Engineer: The target is a putative restriction endonuclease from Thermoflexibacter ruber: MHYRDEFSVLPQLSLELSGEKIIPDISIFPLMEYNWLFDEVRLTQPPLIVIEILSPKQSIDDLTDKISIYLNSGVKSYWVVIPTFKTIHIIYGNKQTATFLSGKIKDPATGVEIDMDEIFR

The starting nanobody is: QVQLQESGGGLVEAGGSLRLSCLGSGLNPSFLVMGWFRQAPGKEREFVASILLVLGIINYADSVKGRFTISRDNAKNTVYLQMSSLKPEDTAVYYCAGIARGIGDVWGQGTQVTVSS

Modelled complex:
């Protein structure tokens, strides 16, 4: 599987997905060779993977809605990171799930490998 | 205002079973995650099991897979840890933990589990 040199890792990117403006902690896109970056292009194209640290500010209903927004907008995998429990839950496809504890993780929907220790600095 | 309280700990022979309970209390507690950790004497606290309440996603530490079962009472803010085939290595203080909406991390006081050989 390819390393991140074959995809773009964008922290705190403002996205517009299905009419919703969202700023995920990490967005993973296919590697872009285009030398300039228009925020509009990145805002309107779904990333392959969205990664977020679970926030206690949201309700279960809010999280359920967010899962639906990401997956229905074309995001292949939504990663929910829970540092307290040292777990990462990946939600993809028709709400299929995979769970990992830490380290280098291969995304089940895209095959992209991500080292979680490197992504969050 | 939001609290977690464990119960069900005690002394048990190797090969035996125990069921731990963790009750979430307070004014309208709403948990996003609930689960269990443990800490043996002289060791770091380690993850045991968790439930992410959206979708009911369950995870276990490798050391307890197949022997422990986490479950939740949907009518209450209560999480259970059913422990079977207990080993002396499972001896520890077991802590309930959760992520409560609007608060963040919440920890219980712990309950002792001792497995005699």
């Amino acid at each position: 599987m390819h390393y991140r040199d074959e995809f773009s890792v964008l922290p705190q990117l403002s996205l517009e997905l299905s009419g919703e403006k969202i700023i995920p902690d990490i967005s993973i896109f296919p590697l872009m060779e285009y030398n300039w970056l228009f925020d509009e292009v990145r805002l309107t194209q779904p990333p392959l993977i969205v990664i977020e640290i679970l926030s206690p500010k949201q309700s279960i209903d809010d999280l359920t809605d967010k899962i639906s927004i990401y997956l229905n907008s074309g995001v292949k995998s939504y990663w929910v990171v829970i540092p307290t429990f040292k777990t990462i839950h990946i939600i993809y496809g028709n709400k299929q799930t995979a769970t990992f504890l830490s380290g280098k993780i291969k995304d089940p929907a895209t095959g992209v490998e991500i080292d979680m220790d490197e992504i969050f600095r | 205002q939001v609290q977690l309280q464990e119960s069900g700990g005690g002394l048990v022979e190797a090969g035996g079973s125990l069921r731990l309970s963790c009750l979430g209390s307070g004014l309208n507690p709403s948990f996003l995650v609930m689960g269990w950790f443990r800490q043996a004497p002289g060791k770091e606290r380690e993850f045991v099991a968790s439930i992410l309440l959206v979708l009911g996603i369950i995870n276990y530490a490798d050391s307890v897979k197949g022997r422990f079962t986490i479950s939740r009472d949907n009518a209450k803010n209560t999480v259970y840890l059913q422990m079977s085939s207990l080993k002396p290595e499972d001896t520890a203080v077991y802590y309930c933990a959760g992520i409560a909406r609007g608060i963040g991390d919440v920890w219980g006081q712990g309950t002792q589990v001792t497995v005699s050989s």

Analyst: Every structure and binding effect here is computed rather than measured, and may be mistaken.

Engineer: Numbering each chain sequentially, the first trial is Asp105Tyr in the binder's CDR3. The aspartate lies against target Thr84 and hydrogen-bonds to it. What happens?

Analyst: The variant ranks far worse. The nanobody takes a different pose, with the tyrosine against target Trp36 and hydrogen-bonded to its backbone. Losing the short polar link to Thr84 may destabilize the original arrangement.

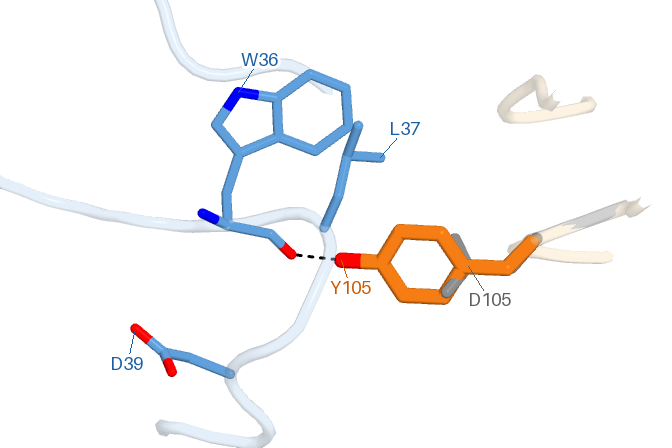
Asp105Tyr near target Trp36, Leu37 and Asp39, with the old binder overlaid on the new pose; in close-ups the old side chain is gray, the new one orange and the target blue. Throughout, dashed lines are the polar contacts of just the one model drawn; the text counts only contacts that most of the models share.

Engineer: What about Leu52Phe in CDR2, where the leucine touches target His89?

Analyst: That is a better predicted binder and becomes the parent. The phenylalanine keeps His89 and also reaches target Leu54 and Ile82, so the ring probably fills hydrophobic space that leucine leaves open. Nearby, binder Leu55 picks up target Ile67, while binder Val54 lets go of Thr64 and Ile67.

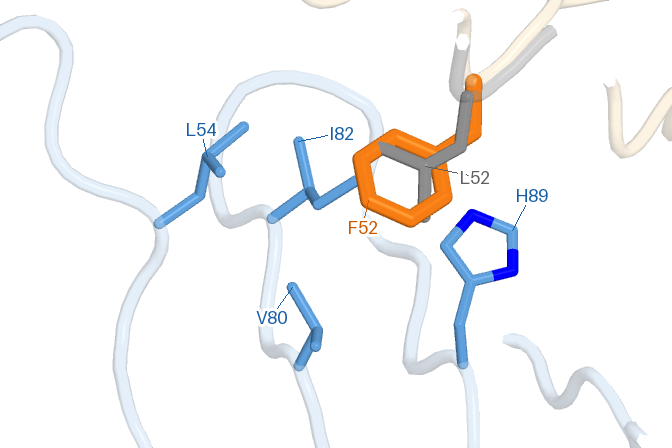
Leu52Phe with target Leu54, Val80, Ile82 and His89.

Engineer: In CDR1, Leu32 now rests against target Leu54 and Ile60. How does Leu32His fare?

Analyst: It ranks far worse, and no reliable placement of the nanobody emerges. There are no new contacts to interpret, but a polar ring is plausibly a poor partner for those aliphatic side chains.

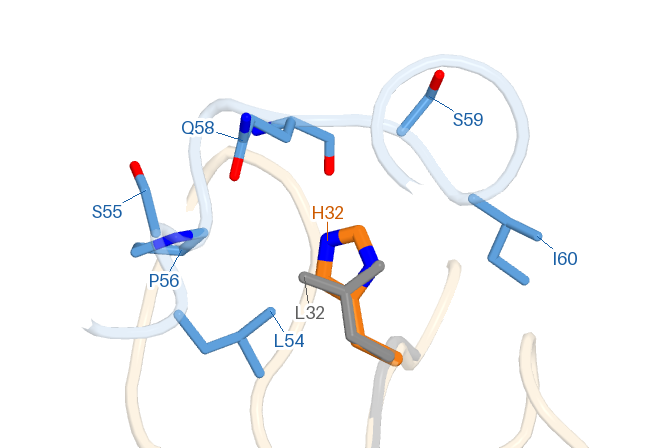
Leu32His overlaid on the parent's pose, near target Leu54, Pro56, Ser59 and Ile60.

Engineer: Met34, also in CDR1, only grazes target Phe85. What does Met34Val do?

Analyst: It gives a poorer predicted binder. Valine grazes Phe85 too, and binder Trp107 gains contact with target Thr84, neither of which explains the drop. This position usually faces a nanobody's core, so a shorter side chain might support the loops less well.

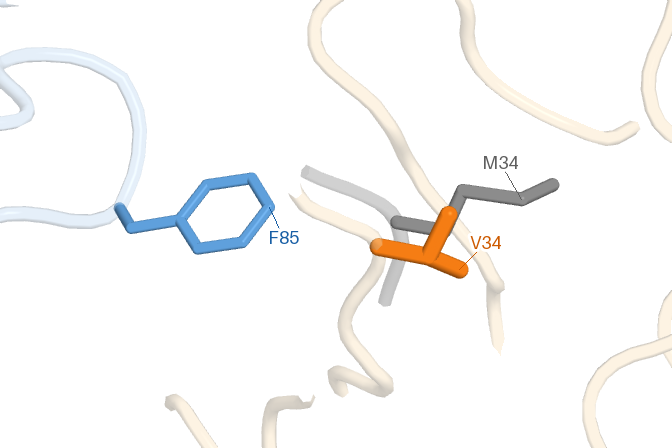
Met34Val with target Phe85.

Engineer: Next is Ile57Tyr in CDR2. The isoleucine sits on the target's strands, at His89 and Thr97.

Analyst: The variant ranks worse. Tyrosine touches the same residues, and binder Phe52 gains target Leu63, but binder Leu55 loses target Ile91. The larger ring may disturb its neighbours without finding a new partner.

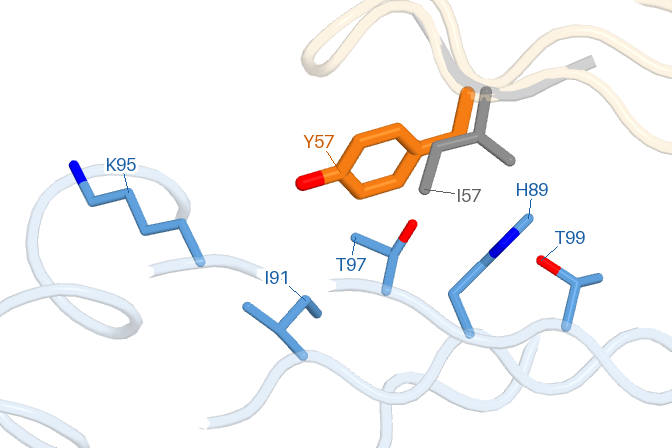
Ile57Tyr with target His89, Ile91, Thr97 and Thr99.

Engineer: And Leu32Tyr, at the CDR1 leucine touching target Leu54 and Ile60?

Analyst: It is a far poorer predicted binder, even though tyrosine keeps both contacts and hydrogen-bonds to the backbone of target Ser59. Together with the histidine result, this suggests that the spot suits an aliphatic side chain better than a ring bearing polar atoms.

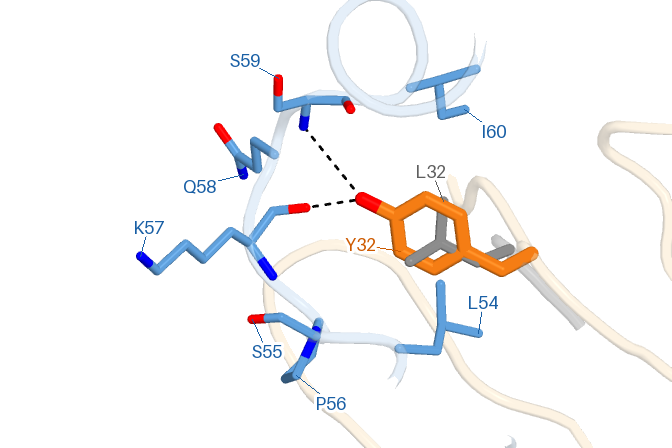
Leu32Tyr with target Leu54, Pro56, Ser59 and Ile60.

Engineer: Ile103 in CDR3 makes only glancing contact with target Pro56. What comes of Ile103Leu?

Analyst: The ranking is about the same, so the parent stays. Leucine is just as marginal to Pro56, and rearranging the branch of so peripheral a side chain seems to matter little.

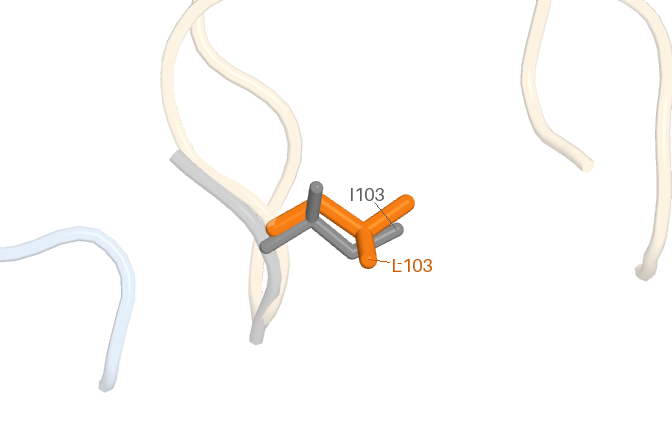
Ile103Leu, with no target residue near enough to draw.

Engineer: How about Val33Met in CDR1? The valine nestles against target Ile82 and Phe85.

Analyst: That ranks far worse. Methionine keeps both partners, but contacts fall away between binder Leu32 and target Leu54, binder Val54 and target Leu63, and binder Leu55 and target Ile67. A new salt bridge from binder Arg101 to target Asp61 does not compensate. The longer side chain probably wedges the hydrophobic surfaces apart.

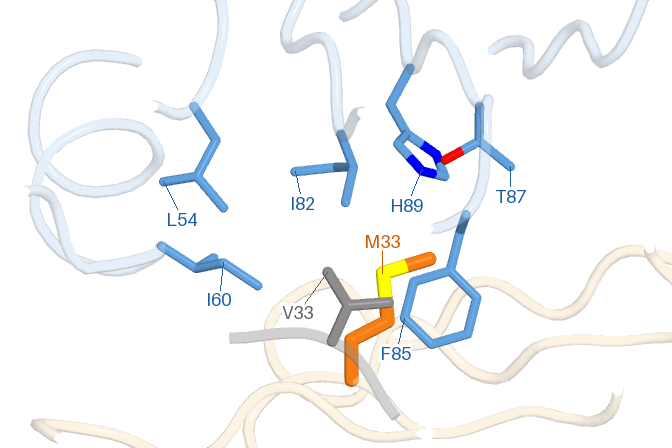
Val33Met with target Leu54, Ile60, Ile82 and Phe85.

Engineer: Ala97, at the base of CDR3, also touches target Phe85. What is the result of Ala97Tyr?

Analyst: It is a far poorer predicted binder, with no dependable docking arrangement. In the parent, binder Val33, Phe37, Phe47, Ser50, Ala97 and Ile99 surround Phe85. A tyrosine likely takes up room that the target's ring needs.

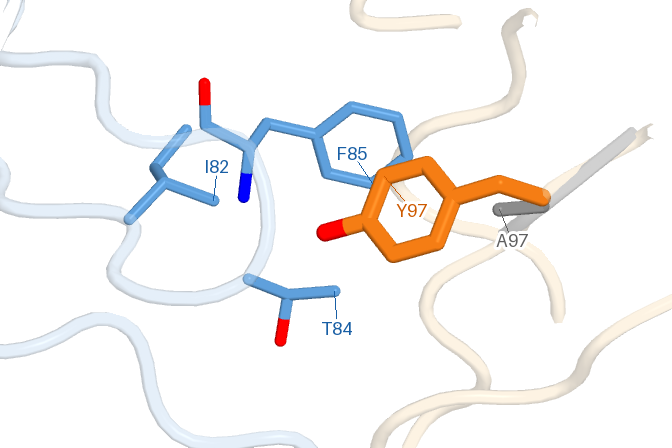
Ala97Tyr overlaid on the parent's pose, near target Ile82, Thr84 and Phe85.

Engineer: Then Ile99Lys, at the CDR3 isoleucine lying against that same Phe85?

Analyst: The variant ranks worse, and its pose changes. Lysine meets target Pro11, Gln12, Trp36 and Leu37, and hydrogen-bonds to the Trp36 backbone. A charged group is presumably unwelcome in the nonpolar wall around Phe85.

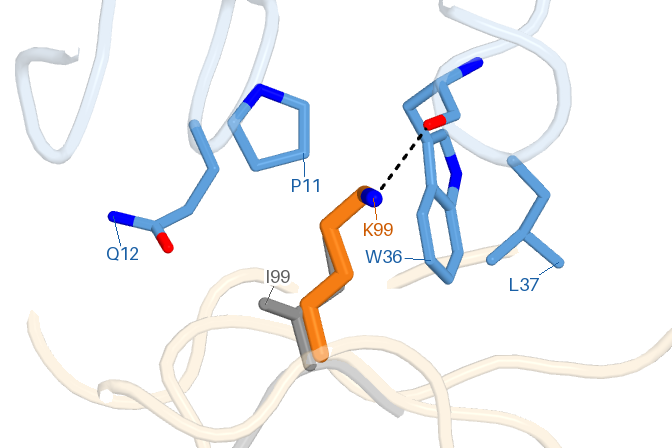
Ile99Lys near target Pro11, Gln12, Trp36 and Leu37, with the old binder overlaid on the new pose.

Engineer: Binder Val54 in CDR2 contacts Ile60 and Leu63 on a target helix. Where does Val54Tyr land?

Analyst: It ranks worse than the parent. Tyrosine retains both contacts and adds a hydrogen bond to target Thr64, so the contacts alone do not account for it. The long ring may fit the helix less comfortably than compact valine.

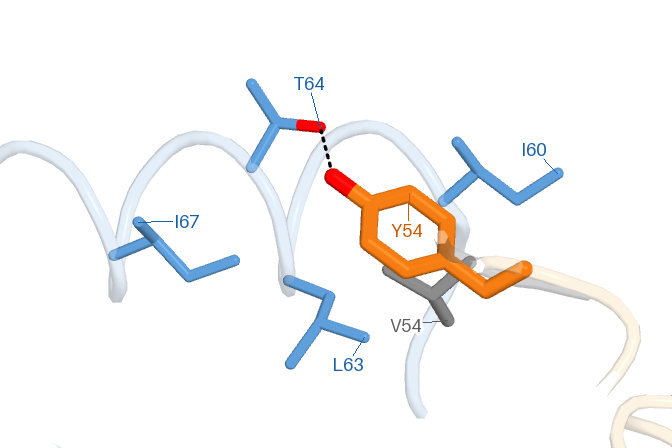
Val54Tyr with target Ile60, Leu63, Thr64 and Ile67.

Engineer: Gly104 in CDR3 just brushes target Pro56. What about Gly104Asp?

Analyst: The result is a far poorer predicted binder. Aspartate also just brushes Pro56, and binder Phe52 gains target Leu63, which leaves the loss unexplained. Glycine may permit a backbone shape that helps place its neighbours, including Gly102, whose backbone hydrogen-bonds to that of Pro56.

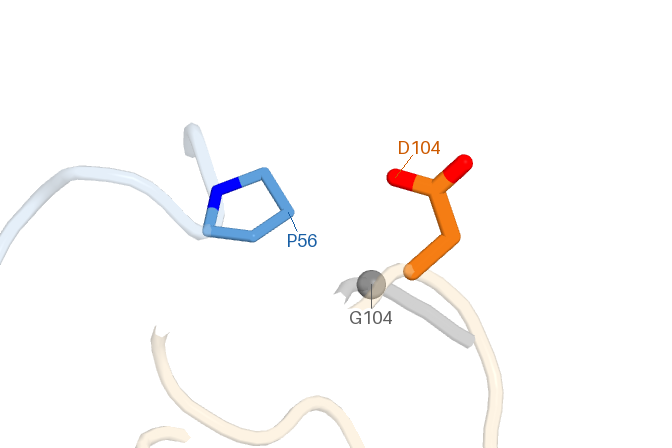
Gly104Asp with target Pro56.

Engineer: What does Gly98Tyr do? That CDR3 glycine is at the fringe of target Phe85.

Analyst: It ranks far worse, and the complex has no trustworthy predicted pose. Gly98 lies between Ala97 and Ile99, which both meet Phe85, so a bulky ring could crowd or distort that stretch.

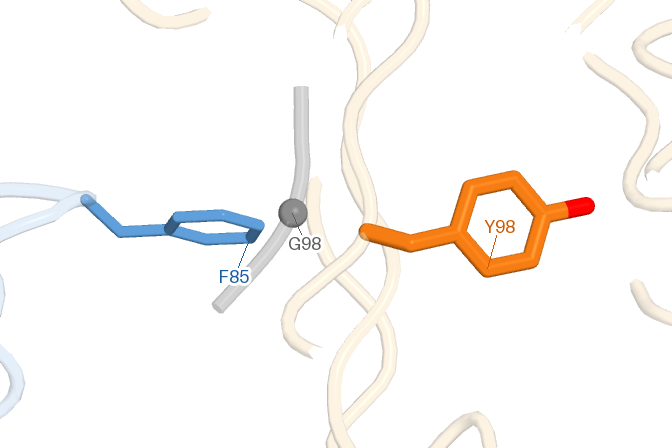
Gly98Tyr with target Phe85.

Engineer: Back in CDR2, how does Val54Ser go, replacing the valine against target Ile60 and Leu63?

Analyst: It is a poorer predicted binder. Serine keeps Ile60 but loses Leu63. Binder Phe52 takes up Leu63 and binder Ile99 reaches target Thr84, without making up the difference. With tyrosine and serine both falling short, this patch appears to prefer a modest, wholly nonpolar side chain.

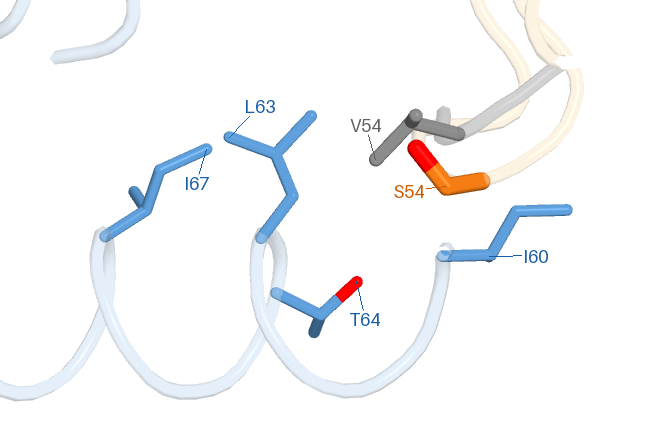
Val54Ser with target Ile60, Leu63, Thr64 and Ile67.

Engineer: Arg101 in CDR3 lies along Gln58 and Ser59 in a target loop. What happens with Arg101Gln?

Analyst: It ranks better and becomes the parent, carrying Phe52 with it. Glutamine keeps both contacts, and binder Leu32 now reaches target Leu63. The parent's arginine has no salt bridge, so a shorter, neutral polar side chain may sit more easily here and let the surfaces settle together.

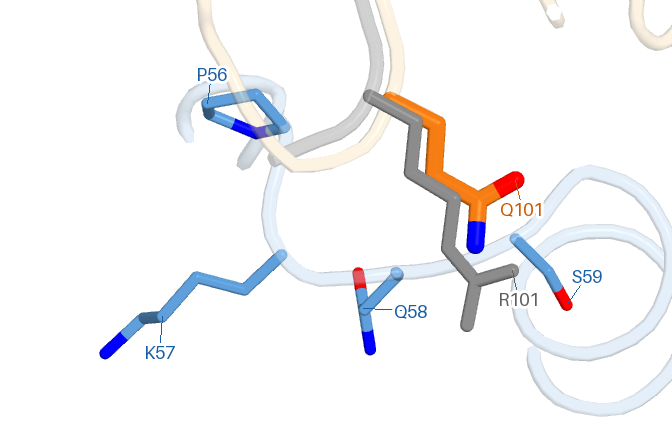
Arg101Gln with target Pro56, Lys57, Gln58 and Ser59.

Engineer: Ile58 in CDR2 has no persistent contact with the target. And Ile58Pro?

Analyst: The ranking is essentially level, and the substitution is not kept. Proline skims target His89 and Thr99. Binder Asn59 gains contact and a hydrogen bond with target Thr87, while binder Leu32 loses target Leu63. These shifts may roughly cancel.

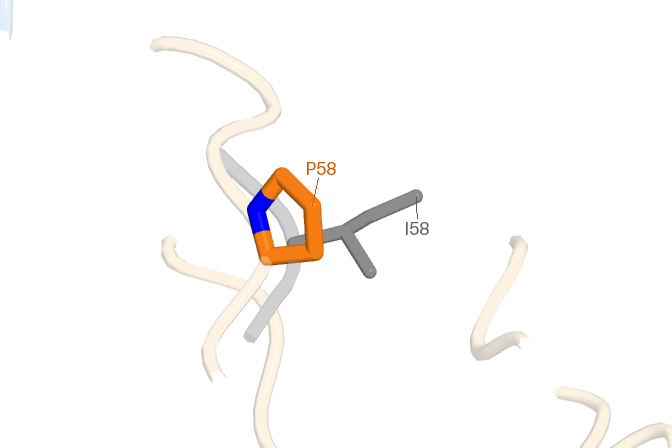
Ile58Pro, with no target residue near enough to draw.

Engineer: What about Val33Ala, at the CDR1 valine touching target Ile82 and Phe85?

Analyst: It is neither a better nor a poorer predicted binder to any clear degree, so valine stays. Alanine keeps Phe85 and loses Ile82, while binder Leu32 gains target Pro56 and Ser59, and binder Phe52 gains target Val80. Neighbours seem able to compensate for a smaller residue, whereas methionine's extra length is hard to absorb.

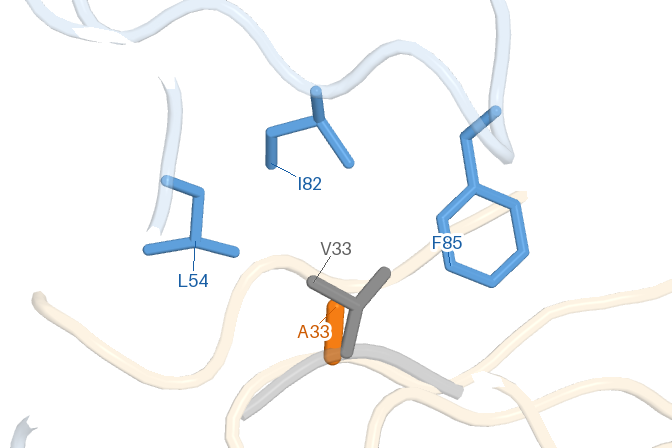
Val33Ala with target Leu54, Ile82 and Phe85.

Engineer: And Ile103Val, at the CDR3 isoleucine that skirts target Pro56?

Analyst: It ranks about the same, and the parent is unchanged. Valine hardly meets Pro56 either. As with leucine, the exact aliphatic shape seems unimportant here.

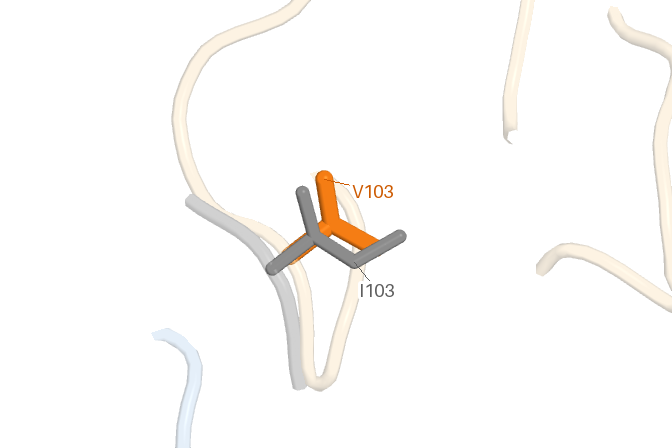
Ile103Val, with no target residue near enough to draw.

Engineer: Which design comes out on top?

Analyst: Leu52Phe/Arg101Gln, a better predicted binder than the start, with a moderately confident modelled interface: QVQLQESGGGLVEAGGSLRLSCLGSGLNPSFLVMGWFRQAPGKEREFVASIFLVLGIINYADSVKGRFTISRDNAKNTVYLQMSSLKPEDTAVYYCAGIAQGIGDVWGQGTQVTVSS

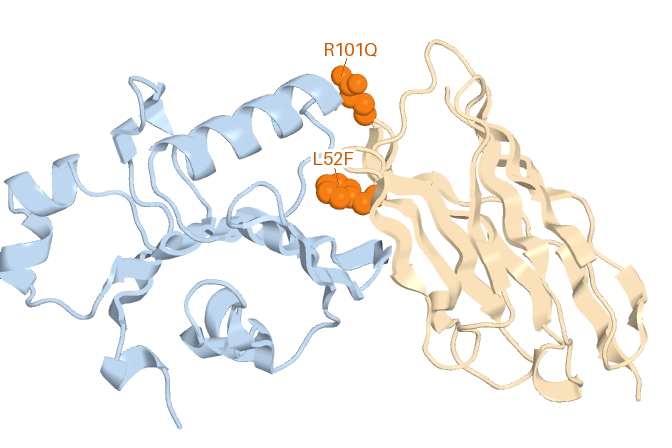
The final complex, with the target pale blue, the binder pale orange, and Phe52 and Gln101 as orange spheres.

Engineer: So what does this target want from a binder?

Analyst: The predictions favor a close-fitting, mostly nonpolar cradle for target Phe85, formed by binder Val33, Phe37, Phe47, Ser50, Ala97 and Ile99. Positions 33 and 97 do best small, and 99 hydrophobic.

Beside that cradle, they favor phenylalanine at binder position 52, spanning target Leu54, Ile82 and His89. Aliphatic side chains suit binder positions 32 and 54, against target Ile60 and Leu63, and position 57, against His89 and Thr97. In CDR3, they favor neutral Gln101 beside the target loop, the backbone hydrogen bond from Gly102 to target Pro56, and Asp105 bonded to target Thr84. Binder Gly98, Gly104 and Met34 are best retained despite their scant contact, while positions 58 and 103 tolerate the substitutions tried.

They disfavor bulk or charge around Phe85 and polar groups on the hydrophobic patch. An extra hydrogen bond or salt bridge is no assurance of better predicted binding when the surrounding fit may suffer.